# Mutating an antibody against a Streptomyces PqqD family chaperone

The target is a lasso peptide biosynthesis PqqD family chaperone from Streptomyces.

Target sequence: MKLSLARDVTLTPVDSGAVLLDGRRGRYYQLNASGSAILHKLLDGDTPAAAAASLSESAPVSEERVHQDVLALVRSLSEADLVEVTQ

Starting antibody Fv, numbered sequentially along its heavy (H:) and light (L:) chains: VH: EVQLVQSGAEVKKPGSSVKVSCKASGYTSSNQFYSWVRQAPGQGLEWMGEIFGAFGMAYYAQKFQGRVTITADESTSTAYMELSSLRSEDTAVYYCARDFPSASNPSDYWGQGTLVTVSS VL: NFMLTQPHSVSESPGKTVTISCTRSSGSIGDNDVQWYQQRPGSAPTTVIYRNDFRPSGVPDRFSGSIDSSSNSASLTISGLKTEDEADYYCQSRDSDNIAAVFGGGTKLTVL

The predicted pose of the binder on its target:
């Protein structure tokens, strides 16, 4: 499984997290710090399990909660056509 | 043409389990997001849970936590929902749906529904 | 946990406009996307609106969705009503964590 940004989408870090710009629609989507951290791990090729393990070790949050957040994030970004999931 | 075909109707006794299958055909994408929704006779829609098949990660409505298991088999493009400890109020039509509408995916697709009747 | 409340039924004449409301009991309606589903008798539901106000391909532009922060509600509006629009309509949204989904109780639309 591999996550990538959709065509014409750019990711820009900001102090409060990150911004995804949809260049085709001229719209932006904001991520908070946790969403940005998850997205970067997944874009680097981490599995959801690896991202959850890594992030739960560096913050007071359970691995189970990070798994839920990963699922919700990927669903939301996919619904907005900001990412693609490939095998 | 994209189709979801669910397994056939079942009659079950209280206390038993049921496993409903949902086979997708006509898809070329490896993205396998499945949702399960049920509808008791004369009642509204009730969300049971979902699975993101590419991740193998499932989430369940709190009401069903501990009784429901949702799985997906990517090699056969089939999702499953298993509900245990059945009671009469579990009598319903169980629907699966795959994918969701987006600018690049213009429709979600729904199965025909599977009637599960729980009777003594 | 939250609820989505819809009127039990609405009716209107062909050619007219109907609006179906969906009120969120807790949390902000604007924080979690709202979907709308149409279900004809004996059939599976189909999506007519997603992410508050987008239409899937094949859904006529006479279907529209909106949200209203002041009443904490979403609305489905169907203009130019046709007899084939007679169906049950359900709104759906997710909890504040954007994980668990909840359906409204459903609205029966009758086209007189």

Every structure here is a computed model, and every binding outcome is a prediction rather than a measurement.

## 1. What does leucine do at H:E50?

H:E50L is predicted to be severely damaging. The original glutamate, in CDR-H2, forms a salt bridge with target R75. Leucine cannot pair with that charge, which may explain why this variant has no reliably modeled pose.

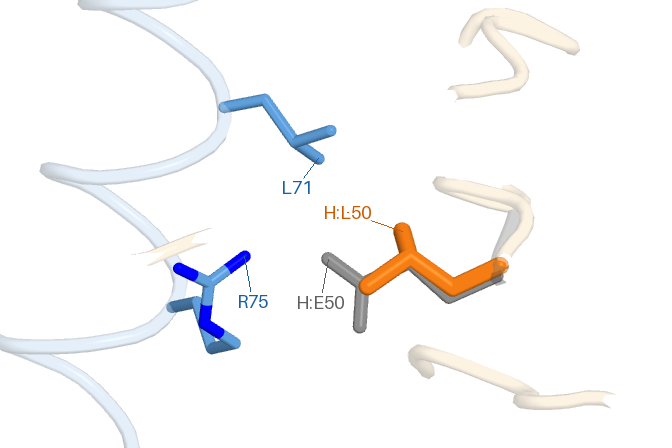
H:E50L overlaid on the earlier pose, with the old side chain gray, the new one orange and target L71 and R75 blue. In every panel, a dashed line is a polar contact in that particular model; the text counts only contacts that most of the models share.

## 2. What if H:S30 becomes glycine?

H:S30G is predicted to be harmless but brings no gain, so it is not kept. This CDR-H1 serine only grazes target V85, and glycine makes no lasting contact. There was apparently little to lose.

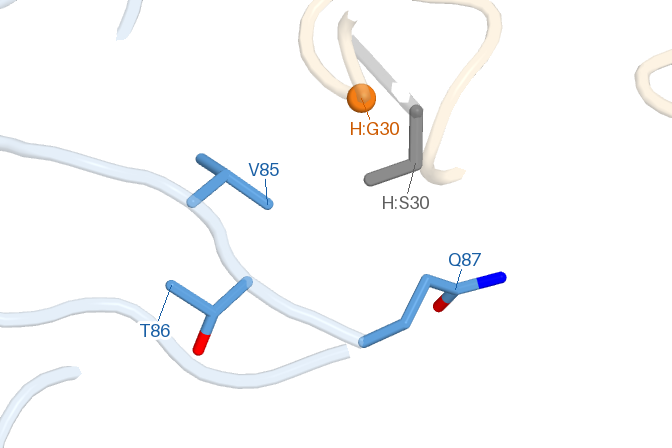
H:S30G beside target V85, T86 and Q87.

## 3. How does valine fare at H:A103?

Predicted affinity is lower with H:A103V. In CDR-H3, alanine rests against target R25 while its backbone hydrogen-bonds to target D81. The variant's pose is uncertain, but branched valine may crowd that close backbone approach.

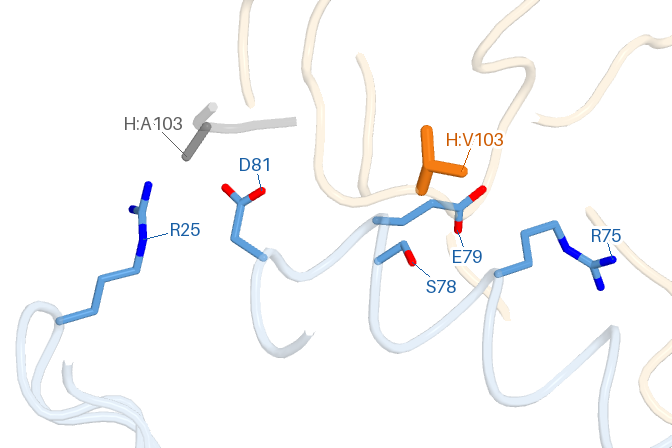
H:A103V overlaid on the earlier pose, near target R25, E79 and D81.

## 4. What does arginine change at H:N31?

H:N31R is a predicted gain and becomes the running best. The CDR-H1 asparagine has no consistent partner, whereas arginine reaches target V85, and H:F52 picks up contact with target R75. Since valine is uncharged, arginine's length is probably what serves here.

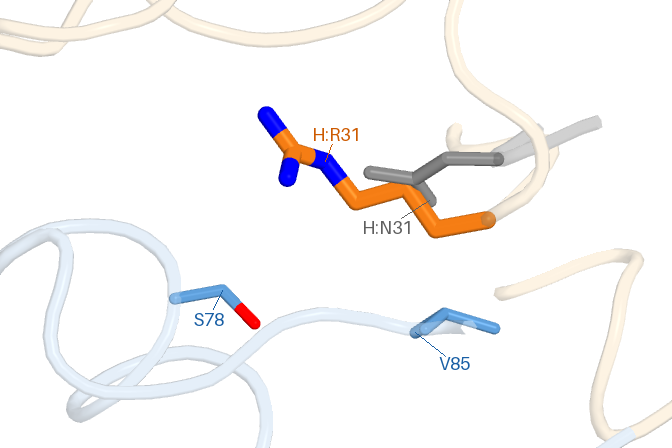
H:N31R with target S78 and V85.

## 5. What happens with leucine at H:F100?

The calculation disfavors H:F100L. Phenylalanine in CDR-H3 lies across target S78 and E79, while leucine touches only E79. H:F52 also loses target R75, although H:F33 gains target L71. The broad ring seems to cover this stretch of helix better.

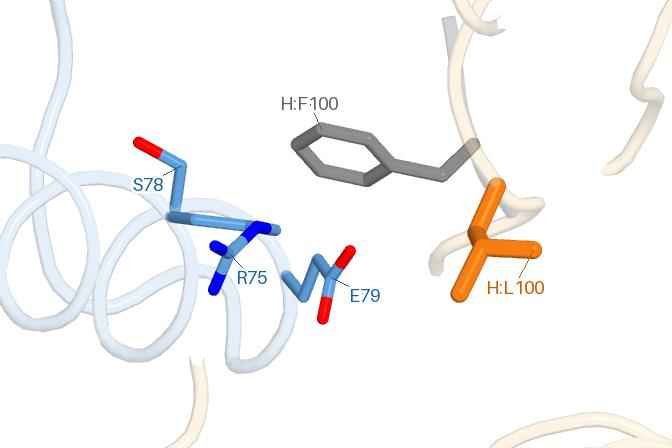
H:F100L alongside target R75, S78 and E79.

## 6. How does valine compare with H:E50?

H:E50V brings a large predicted loss. The charge that pairs with target R75 is gone, and the antibody cannot be placed with confidence. Two hydrophobic replacements of different shape now point to the salt bridge as the likely requirement.

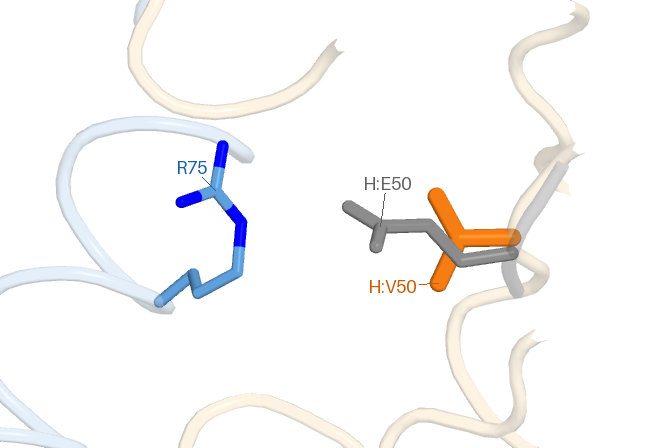
H:E50V overlaid on the earlier pose, with target R75.

## 7. What does a hydroxyl do to H:F55?

H:F55Y is predicted to be harmful. This CDR-H2 phenylalanine nestles against target M1, P48 and V74, and tyrosine retains only P48. All three side chains are nonpolar, so the added hydroxyl may give up water without finding a hydrogen-bond partner.

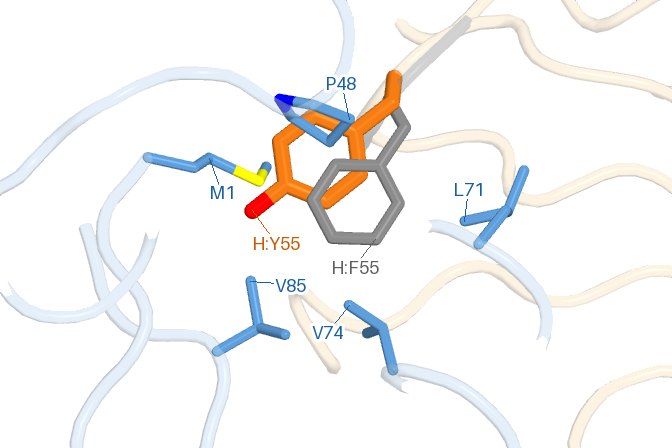
H:F55Y among target M1, P48, L71, V74 and V85.

## 8. What if L:D97 becomes valine?

Predicted affinity is far lower with L:D97V. The CDR-L3 aspartate makes a salt bridge with target R65, and with valine the model finds no dependable binding arrangement. This suggests a second target arginine that needs an acidic partner.

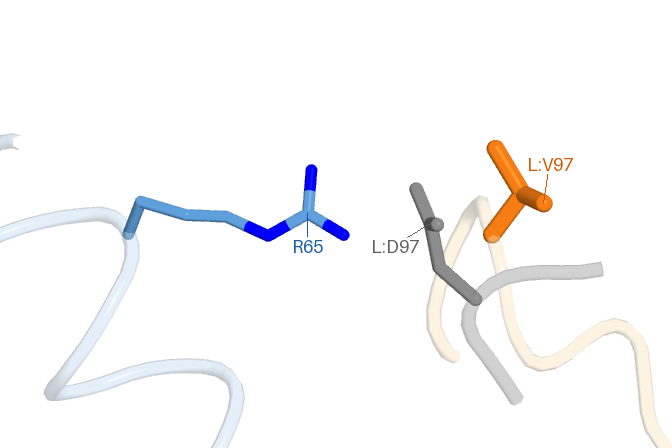
L:D97V next to target R65.

## 9. How does arginine fare at H:S102?

H:S102R is disfavored by the calculation. Serine in CDR-H3 hydrogen-bonds to target D81, and arginine replaces that with packing and a salt bridge. However, H:A103 loses its backbone bond to D81, and H:R31 leaves target V85. An attractive charge pair can apparently cost more than it returns.

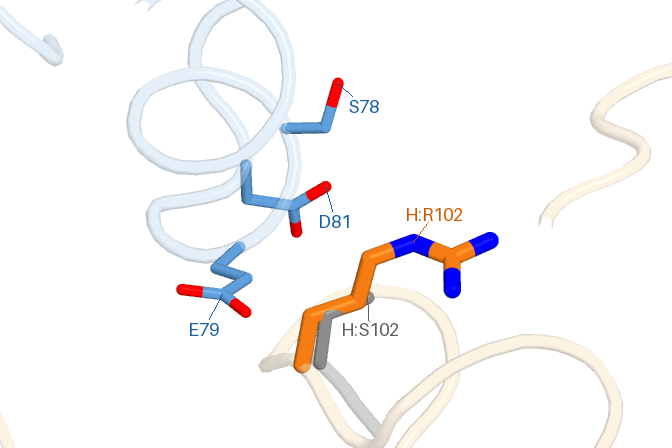
H:S102R with target S78, E79 and D81.

## 10. What does arginine do at H:A103?

H:A103R is predicted to be highly damaging. Alanine's backbone bond to target D81 disappears, and arginine finds no stable partner. The pose shifts, separating H:R31 from target V85 and H:F52 from target R75. Together with the valine variant, this implies little room for a larger side chain.

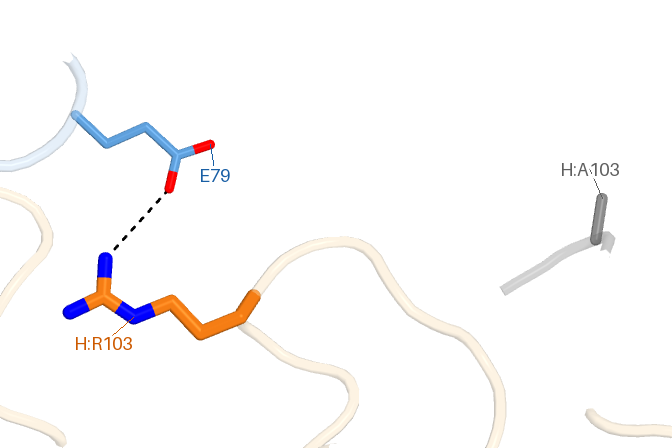
H:A103R near target E79, with the old binder overlaid on the new pose.

## 11. What if H:Y59 becomes arginine?

The calculation strongly disfavors H:Y59R. The CDR-H2 tyrosine leans on target Q68 and L71, but arginine keeps only L71. H:E50 gains packing against target R75, while L:N98 loses its backbone hydrogen bond to that residue. A flexible cation may be a poor substitute for a flat ring on this helix.

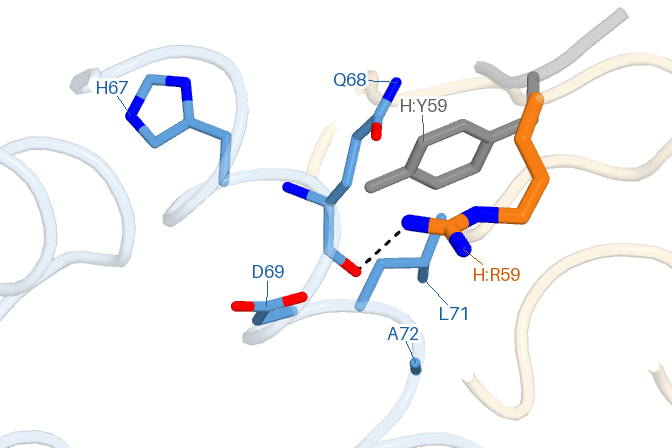
H:Y59R beside target H67, Q68, D69, L71 and A72.

## 12. How does leucine compare with H:M57?

H:M57L is predicted to be advantageous and joins H:N31R in the running best. In CDR-H2, methionine touches target H67 and L71, whereas leucine meets P48, H67 and V70. Its branched shape may fit this largely nonpolar patch more snugly.

The neighbors adjust too. H:F33 gains target V74, and H:F52 and H:A54 take over target V85 from H:R31, while H:F52 releases target R75 and H:Y59 releases target L71.

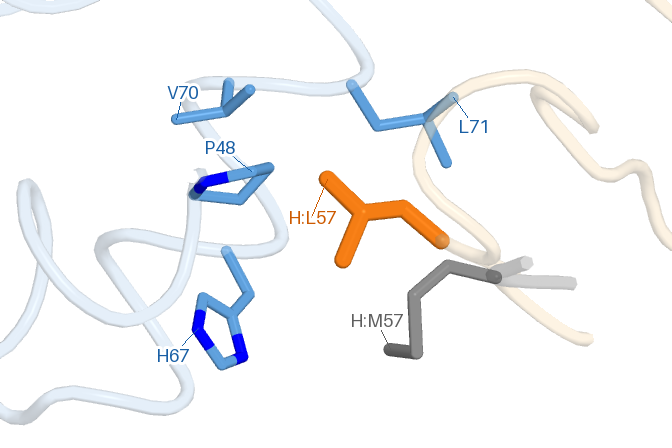
H:M57L among target P48, H67, V70 and L71.

## 13. What does arginine at H:S102 do in this background?

This time H:S102R is a large predicted loss. Arginine trades serine's hydrogen bond to target D81 for packing alone, with no salt bridge, and H:A54 loses target V85. Both backgrounds suggest that a short hydrogen-bond donor suits this position.

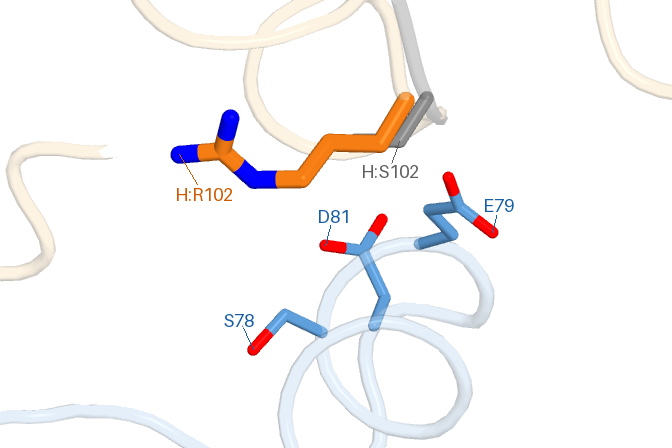
H:S102R near target S78, E79 and D81.

## 14. What happens with aspartate at H:S104?

Predicted affinity is higher with H:S104D, so the running best takes this mutation too. The CDR-H3 serine bonds to target D81 through both side chain and backbone. Aspartate keeps the backbone bond and adds salt bridges to target R25 and R27, which presumably outweigh its closeness to the negative D81.

Elsewhere, H:R31 gains target S78 and a hydrogen bond to the target V83 backbone, H:F55 contacts target V74, and L:R51 no longer sits near the like-charged target R27. H:F100 gives up target S78 and E79.

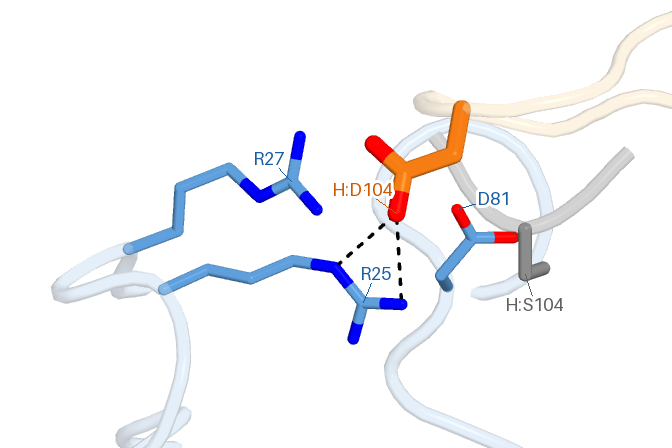
H:S104D with target R25, R27 and D81.

## 15. What does valine change at H:F52?

H:F52V is predicted to be harmful and is not kept. The CDR-H2 ring spans target V74 and V85, while valine touches only target L71. H:F33, H:E50 and H:F55 gain packing, but H:R31 loses target S78 and V83, and H:D99 loses its salt bridge with target R75. The ring's bulk may help position these other contacts.

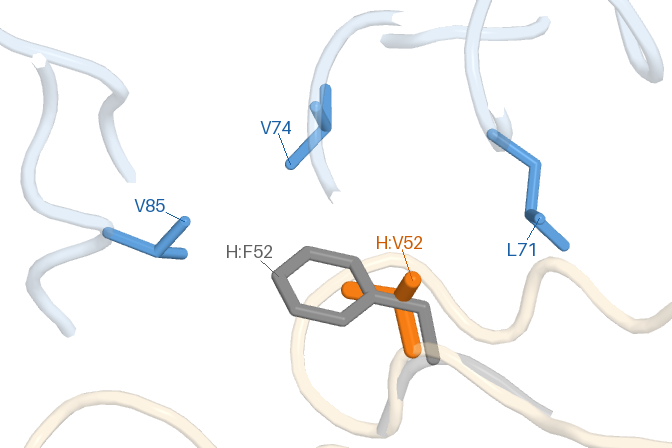
H:F52V beside target L71, V74 and V85.

## What this target wants from a binder

The best design carries H:N31R, H:M57L and H:S104D. Its interface is modeled with confidence, and its predicted affinity is far higher than the starting antibody's.

Final sequence: VH: EVQLVQSGAEVKKPGSSVKVSCKASGYTSSRQFYSWVRQAPGQGLEWMGEIFGAFGLAYYAQKFQGRVTITADESTSTAYMELSSLRSEDTAVYYCARDFPSADNPSDYWGQGTLVTVSS VL: NFMLTQPHSVSESPGKTVTISCTRSSGSIGDNDVQWYQQRPGSAPTTVIYRNDFRPSGVPDRFSGSIDSSSNSASLTISGLKTEDEADYYCQSRDSDNIAAVFGGGTKLTVL

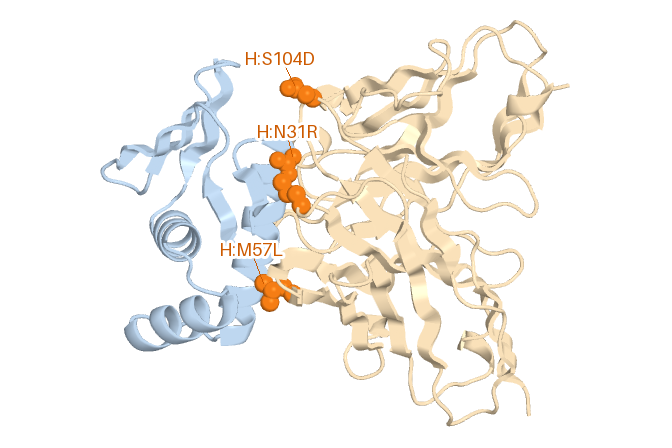
The final complex, with the target pale blue, the binder pale orange and the mutated side chains as orange spheres.

The predictions favor acidic partners for the target's arginines: H:E50 and H:D99 for R75, L:D97 for R65, and H:D104 for R25 and R27. Over the target's nonpolar P48, V70, L71, V74 and V85, they favor the rings of H:F52 and H:F55 with the branched H:L57.

They also prefer aromatic H:Y59 against target Q68, a long H:R31 reaching target S78, D81 and V83, and small H:S102 and H:A103 hydrogen-bonding to target D81. H:F100 is preferred to leucine, although its direct contacts are absent from the final model.

By these calculations, the things to avoid are hydrophobic replacements for H:E50 or L:D97, smaller or charged substitutes for the rings, a hydroxyl on H:F55, and extra bulk at H:S102 or H:A103, even when it offers a salt bridge.